Engineer: The target is a DUF910 domain-containing protein from Kyrpidia: MPGINGTETPGSPPGWTLADVKSLLRRFGIIVYIGSPLDDLLMMELELEDLWGEHLIDRETYLLAKAAIAKRRREIERQS

The starting design is a 78-residue minibinder: MRELYKKIDSFSAEELIEEIKELVENPPESLDPYLFEAIKIAIKRVEKVPPSEGEVELLRKVLKRLVKLKIEEEERNQ

Co-folded model of the target and the binder:
Amino acid sequence: MPGINGTETPGSPPGWTLADVKSLLRRFGIIVYIGSPLDDLLMMELELEDLWGEHLIDRETYLLAKAAIAKRRREIERQS
Amino acid sequence: MRELYKKIDSFSAEELIEEIKELVENPPESLDPYLFEAIKIAIKRVEKVPPSEGEVELLRKVLKRLVKLKIEEEERNQ
Repeated sequence: MPGINGTETPGSPPGWTLADVKSLLRRFGIIVYIGSPLDDLLMMELELEDLWGEHLIDRETYLLAKAAIAKRRREIERQS
Repeated sequence: MRELYKKIDSFSAEELIEEIKELVENPPESLDPYLFEAIKIAIKRVEKVPPSEGEVELLRKVLKRLVKLKIEEEERNQ
């Protein structure tokens, strides 16, 4: 069950999904629904930057949310 | 830049697009490269199809972010 030799398995903490980002934003009263998938992602990222710049979320939360947005953006670009 | 920031809430969609395009040509140094690419894609889309009310809201938020970063850059360099 382990990989070939374990020492080469990249260890990453479990990532966030876009649902986790939406839940974070909702805690601050922010709901994003511009109407297109890419526009919604851009708006979420802008809102996230505001929360970070206002010191309302910690660095770990910020980085997890940014990674989830970037991952989702790449998935959308691959599908089109 | 501070005077521009005060006016953003009064801008039409056309004014928002124009100002964003100017800042895309000379972006803030601190702008996240992935965010920059997303902004360029959004501008190209709204140039082809008149923006909806929600897209105007998005453009306003984009411009505010870009201008805020420029203000911070100017204050660091003074």

Where do they meet?

Analyst: The binder's third and fourth helices cover a hydrophobic patch, target L42, M43 and L46, bordered by the acidic D39, E45, E47, E49 and D50. All structures and outcomes here are computed, not measured. Each round builds on the best design so far, the reference.

Engineer: Which binds more tightly, L35W/L58K or the reference?

Analyst: The reference, by a wide predicted margin. Binder L35 lies against target E45 and L46, and binder L58 against target D39, L42 and M43. The variant cannot be placed reliably. Added bulk or a buried charge could be responsible.

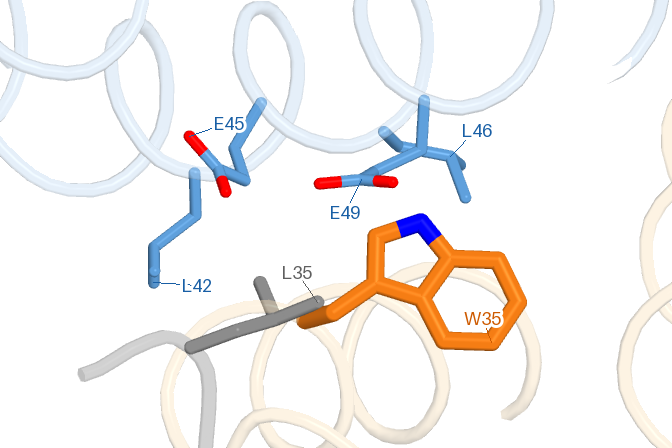
L35W, with the old side chain gray, the new one orange, and target L42, E45, L46 and E49 blue. Only one of the repeated predictions is pictured each time, with dashes for its possible hydrogen bonds; some don't hold up in repeat predictions, and the text doesn't count them.

Engineer: Does R45E give better affinity?

Analyst: No, far poorer predicted affinity. Binder R45 forms a salt bridge with target D39, whereas glutamate finds no lasting partner and is probably repelled. Binder E57 also loses its contact with target M43.

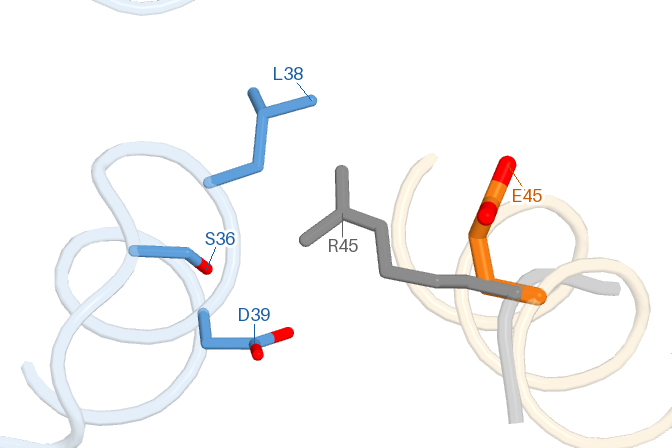
R45E with target S36, L38 and D39.

Engineer: Does E55Q make the association less stable?

Analyst: No, it is predicted to become more stable. Binder E55 holds a negative charge near target D39, while the similarly sized but neutral glutamine hydrogen-bonds to it. Relief of repulsion likely helps. E55Q is carried forward.

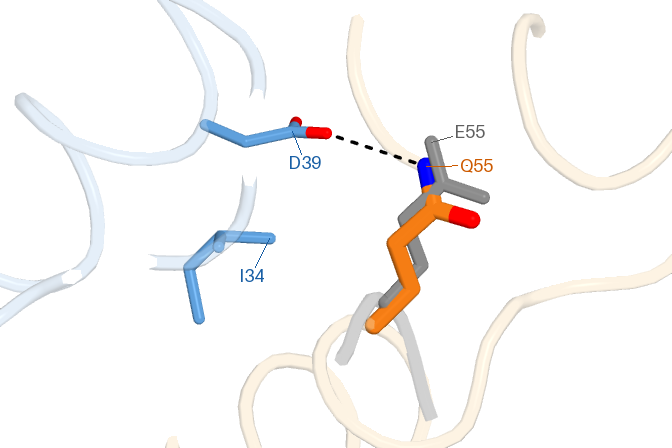
E55Q with target I34 and D39.

Engineer: Is binding better after R65K?

Analyst: Not better; it is modelled as about unchanged. The binder's arginine rests against target L46 and E49, and the shorter lysine only against L46, apparently at little cost. The reference keeps R65.

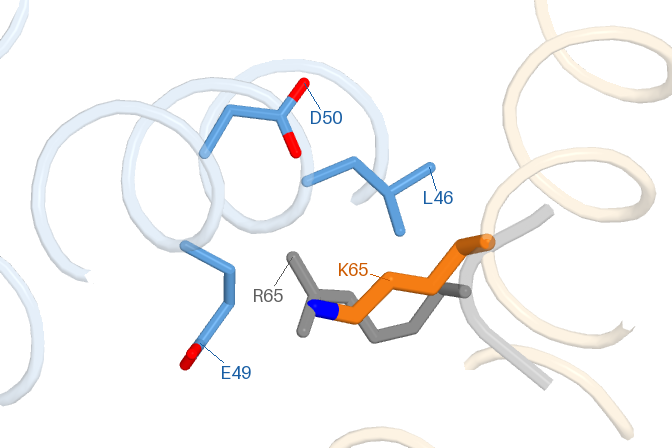
R65K with target L46, E49 and D50.

Engineer: What's the verdict on I41S/Q55M?

Analyst: Neutral, with similar predicted binding. Binder I41 only grazes target L38, and serine there makes no consistent contact. Methionine at 55 trades the hydrogen bond to target D39 for packing against it, suggesting that bond is dispensable. Neither substitution is kept.

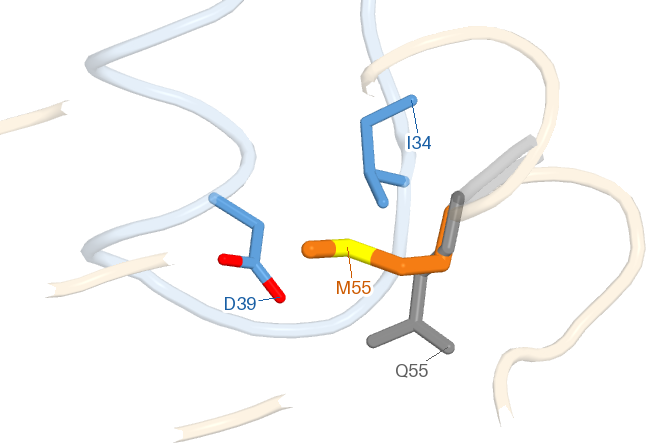
Q55M with target I34 and D39.

Engineer: Is L58F predicted to be an improvement?

Analyst: No, a large step backward. Binder L58, on the fourth helix, nestles among target D39, L42 and M43, and with phenylalanine no dependable arrangement emerges. The rigid ring may not fit that space.

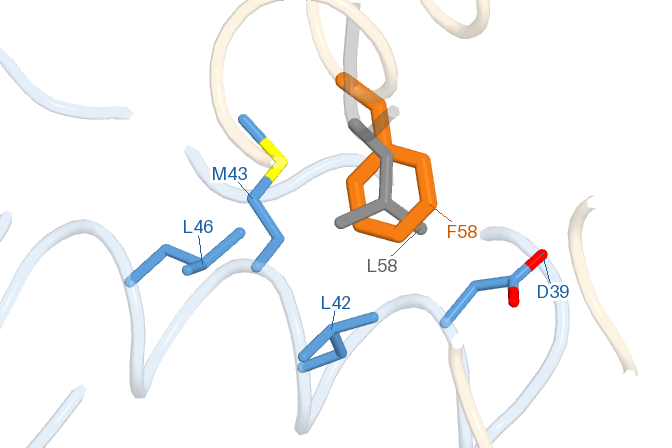
L58F with target D39, L42, M43 and L46.

Engineer: Which holds the target more tightly, E57I/K61N or the reference?

Analyst: The reference is expected to, by far. Binder E57 only brushes target M43, but binder K61 runs along target M43 and E47 and forms salt bridges with E47 and D50. The variant's placement is uncertain. Losing those bridges is a plausible cause, though the substitutions aren't separated.

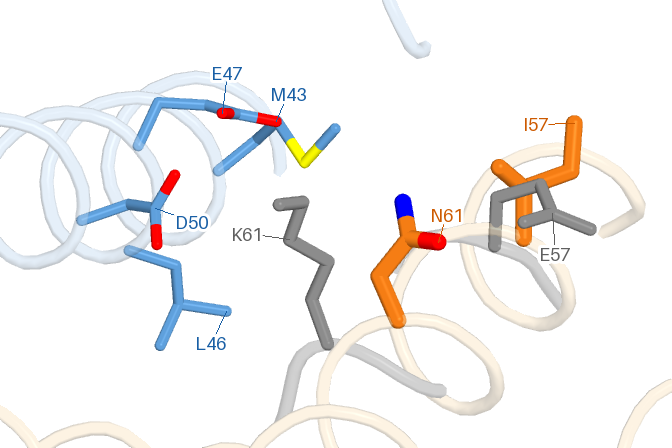
K61N and E57I with target M43, L46, E47 and D50.

Engineer: Does A42F improve affinity?

Analyst: Yes, predicted affinity is better. The alanine, on the binder's third helix, hardly reaches target D39 and L42. Phenylalanine settles against both, probably filling spare room beside the hydrophobic patch. A42F joins E55Q in the reference.

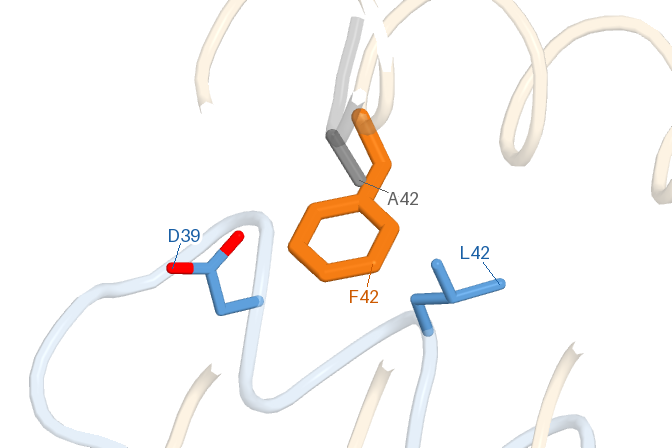
A42F with target D39 and L42.

Engineer: Does A38Y/L58E destabilize the association?

Analyst: Yes, severely, in the prediction. Binder A38 has only marginal contact with target L42 and R73, while binder L58 sits on the patch. No convincing complex results. Glutamate would put a charge against hydrophobic residues and near target D39, although the tyrosine may also contribute.

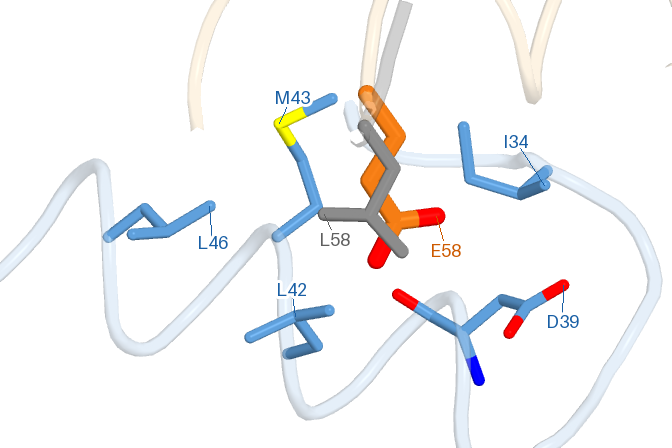
L58E with target I34, D39, L42, M43 and L46.

Engineer: Is binding better after K61Y, or not?

Analyst: It's predicted to be much worse. Tyrosine keeps the lysine's packing against target M43, L46 and E47 but loses the salt bridges to E47 and D50. That points to positive charge as the important feature of binder K61.

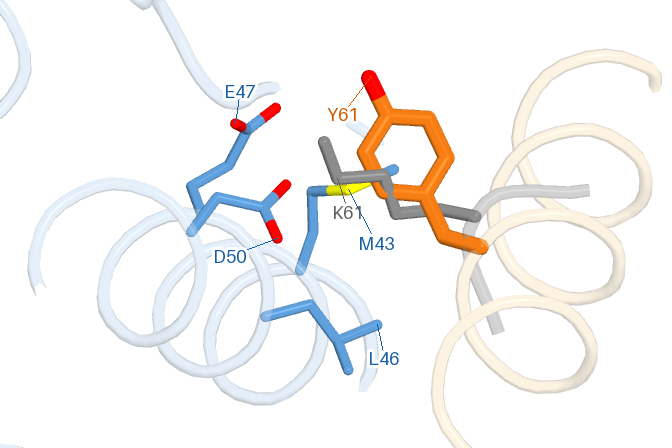
K61Y with target M43, L46, E47 and D50.

Engineer: What's the verdict on L58F now that the binder has F42?

Analyst: Unfavourable, with far weaker predicted binding. Leucine's contacts with target D39, L42 and M43 again give way to an uncertain placement, so the ring seems no better tolerated in this background.

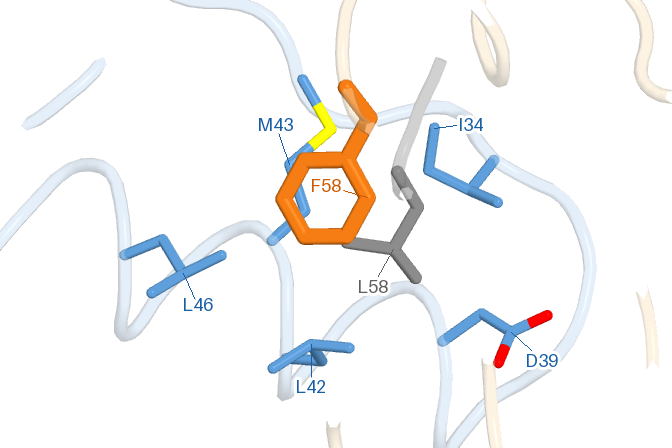
L58F with target I34, D39, L42, M43 and L46.

Engineer: Is L35N expected to improve on the reference?

Analyst: No, a step backward. Asparagine stays against target E45 but loses leucine's contact with target L46. Binder R45 gains a hydrogen bond to target S36, which apparently doesn't make up for the lost hydrophobic contact.

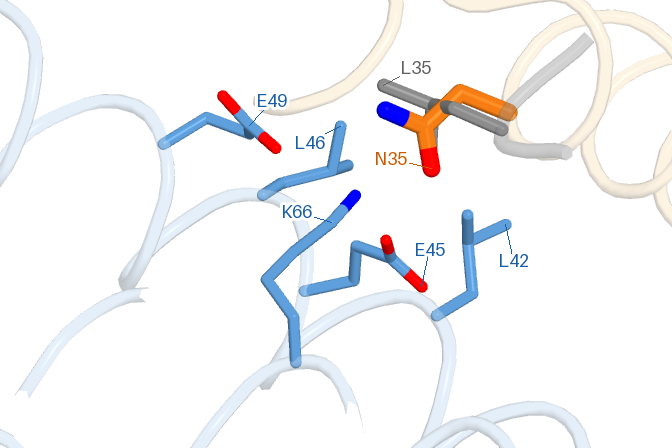
L35N with target L42, E45, L46, E49 and K66.

Engineer: Between Q55K and the reference, which binds more tightly?

Analyst: The reference, by a large computed margin. Lysine replaces glutamine's hydrogen bond to target D39 with a salt bridge. That looks attractive, so the contacts don't explain this result.

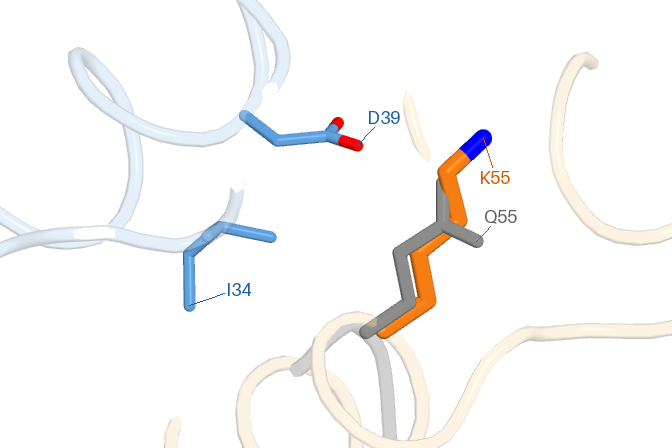
Q55K with target I34 and D39.

Engineer: Does R45K/R65Y give better affinity?

Analyst: Yes, better modelled affinity. Binder K45 keeps the salt bridge to target D39 and adds a hydrogen bond to target S36. Binder Y65 lies along target L46 and E49, as arginine does, but gives up the bridge to D50. Binder K68 now pairs with that aspartate, and binder V62 gains contact with target L46. Neither substitution can take sole credit, and both are carried forward.

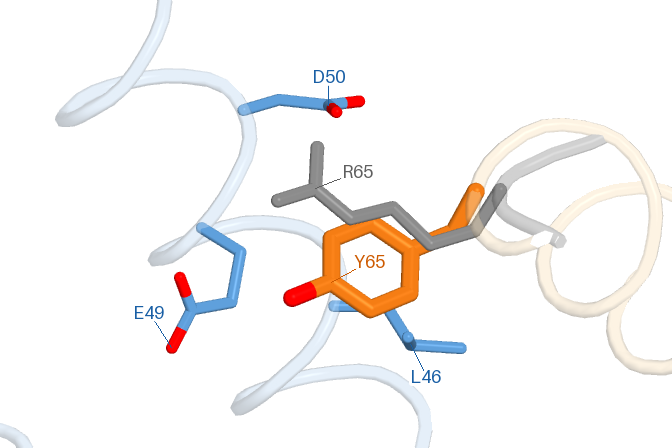
R65Y with target L46, E49 and D50.

Engineer: Does I39E/L58Q make the association less stable?

Analyst: Yes, it is predicted to be far less stable. Binder I39 just skims target L42, while binder L58 touches target I34, D39, L42 and M43. The variant has no trustworthy placement. Both substitutions bring polar groups toward a hydrophobic surface, so either could hurt.

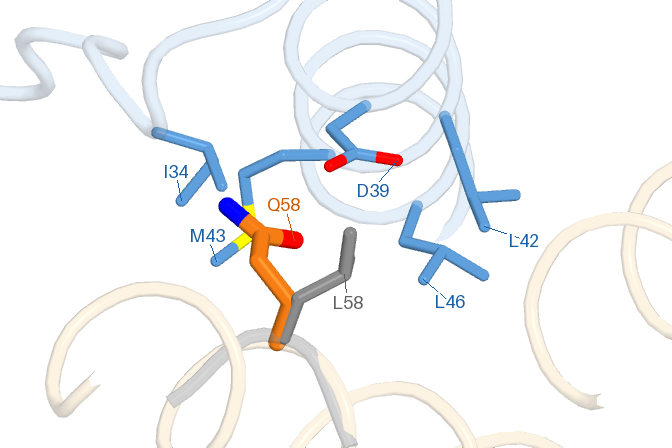
L58Q, laid onto the earlier design's pose, with target I34, D39, L42, M43 and L46.

Engineer: Is binding better after G54R/L58S?

Analyst: No, predicted binding is much worse. Binder G54 scarcely meets target I34, and arginine extends onto both Y33 and I34. But serine at 58 retains only target M43 from leucine's contacts, and binder K61 stops packing against target E47. The added peripheral contact probably cannot replace the packing lost at the centre.

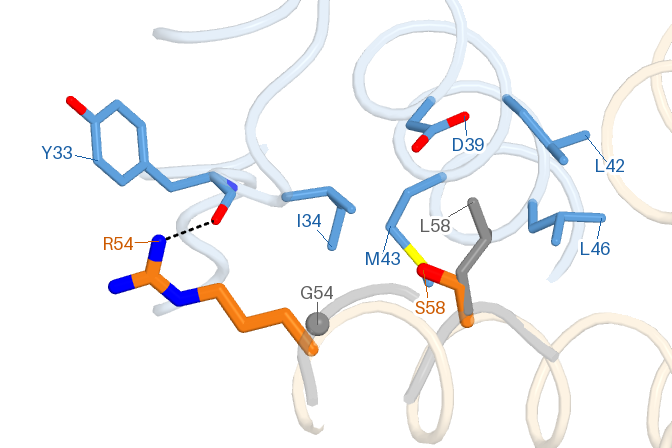
L58S and G54R with target Y33, I34, D39, L42, M43 and L46.

Engineer: Which design is best overall?

Analyst: The A42F/R45K/E55Q/R65Y variant ranks far above the start and has a confidently predicted interface: MRELYKKIDSFSAEELIEEIKELVENPPESLDPYLFEAIKIFIKKVEKVPPSEGQVELLRKVLKYLVKLKIEEEERNQ

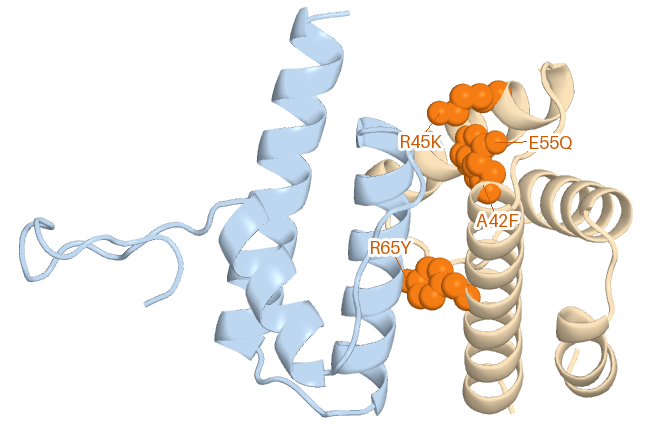
The final complex, with the target pale blue, the binder pale orange, and side chains that differ from the start as orange spheres.

Engineer: What does this target want from a binder?

Analyst: The predictions favour well-fitted hydrophobic side chains over target L42, M43 and L46. Binder L58 is central: every variant replacing it fares far worse, though only phenylalanine is tried alone. Around it, leucine is preferred to asparagine at binder position 35, and phenylalanine to alanine at 42, while binder V62 and Y65 cover target L46.

On the acidic rim, they favour binder K61 facing target E47 and D50, and a positive side chain at binder position 45 facing target D39. The best design combines K45 with Y65, leaving binder K68 to pair with target D50. Binder position 55 does best neutral, as glutamine or perhaps methionine. They disfavour acids near target D39, an aromatic ring at binder position 58, loss of the charge at 61, and lysine at 55, even though it forms a salt bridge.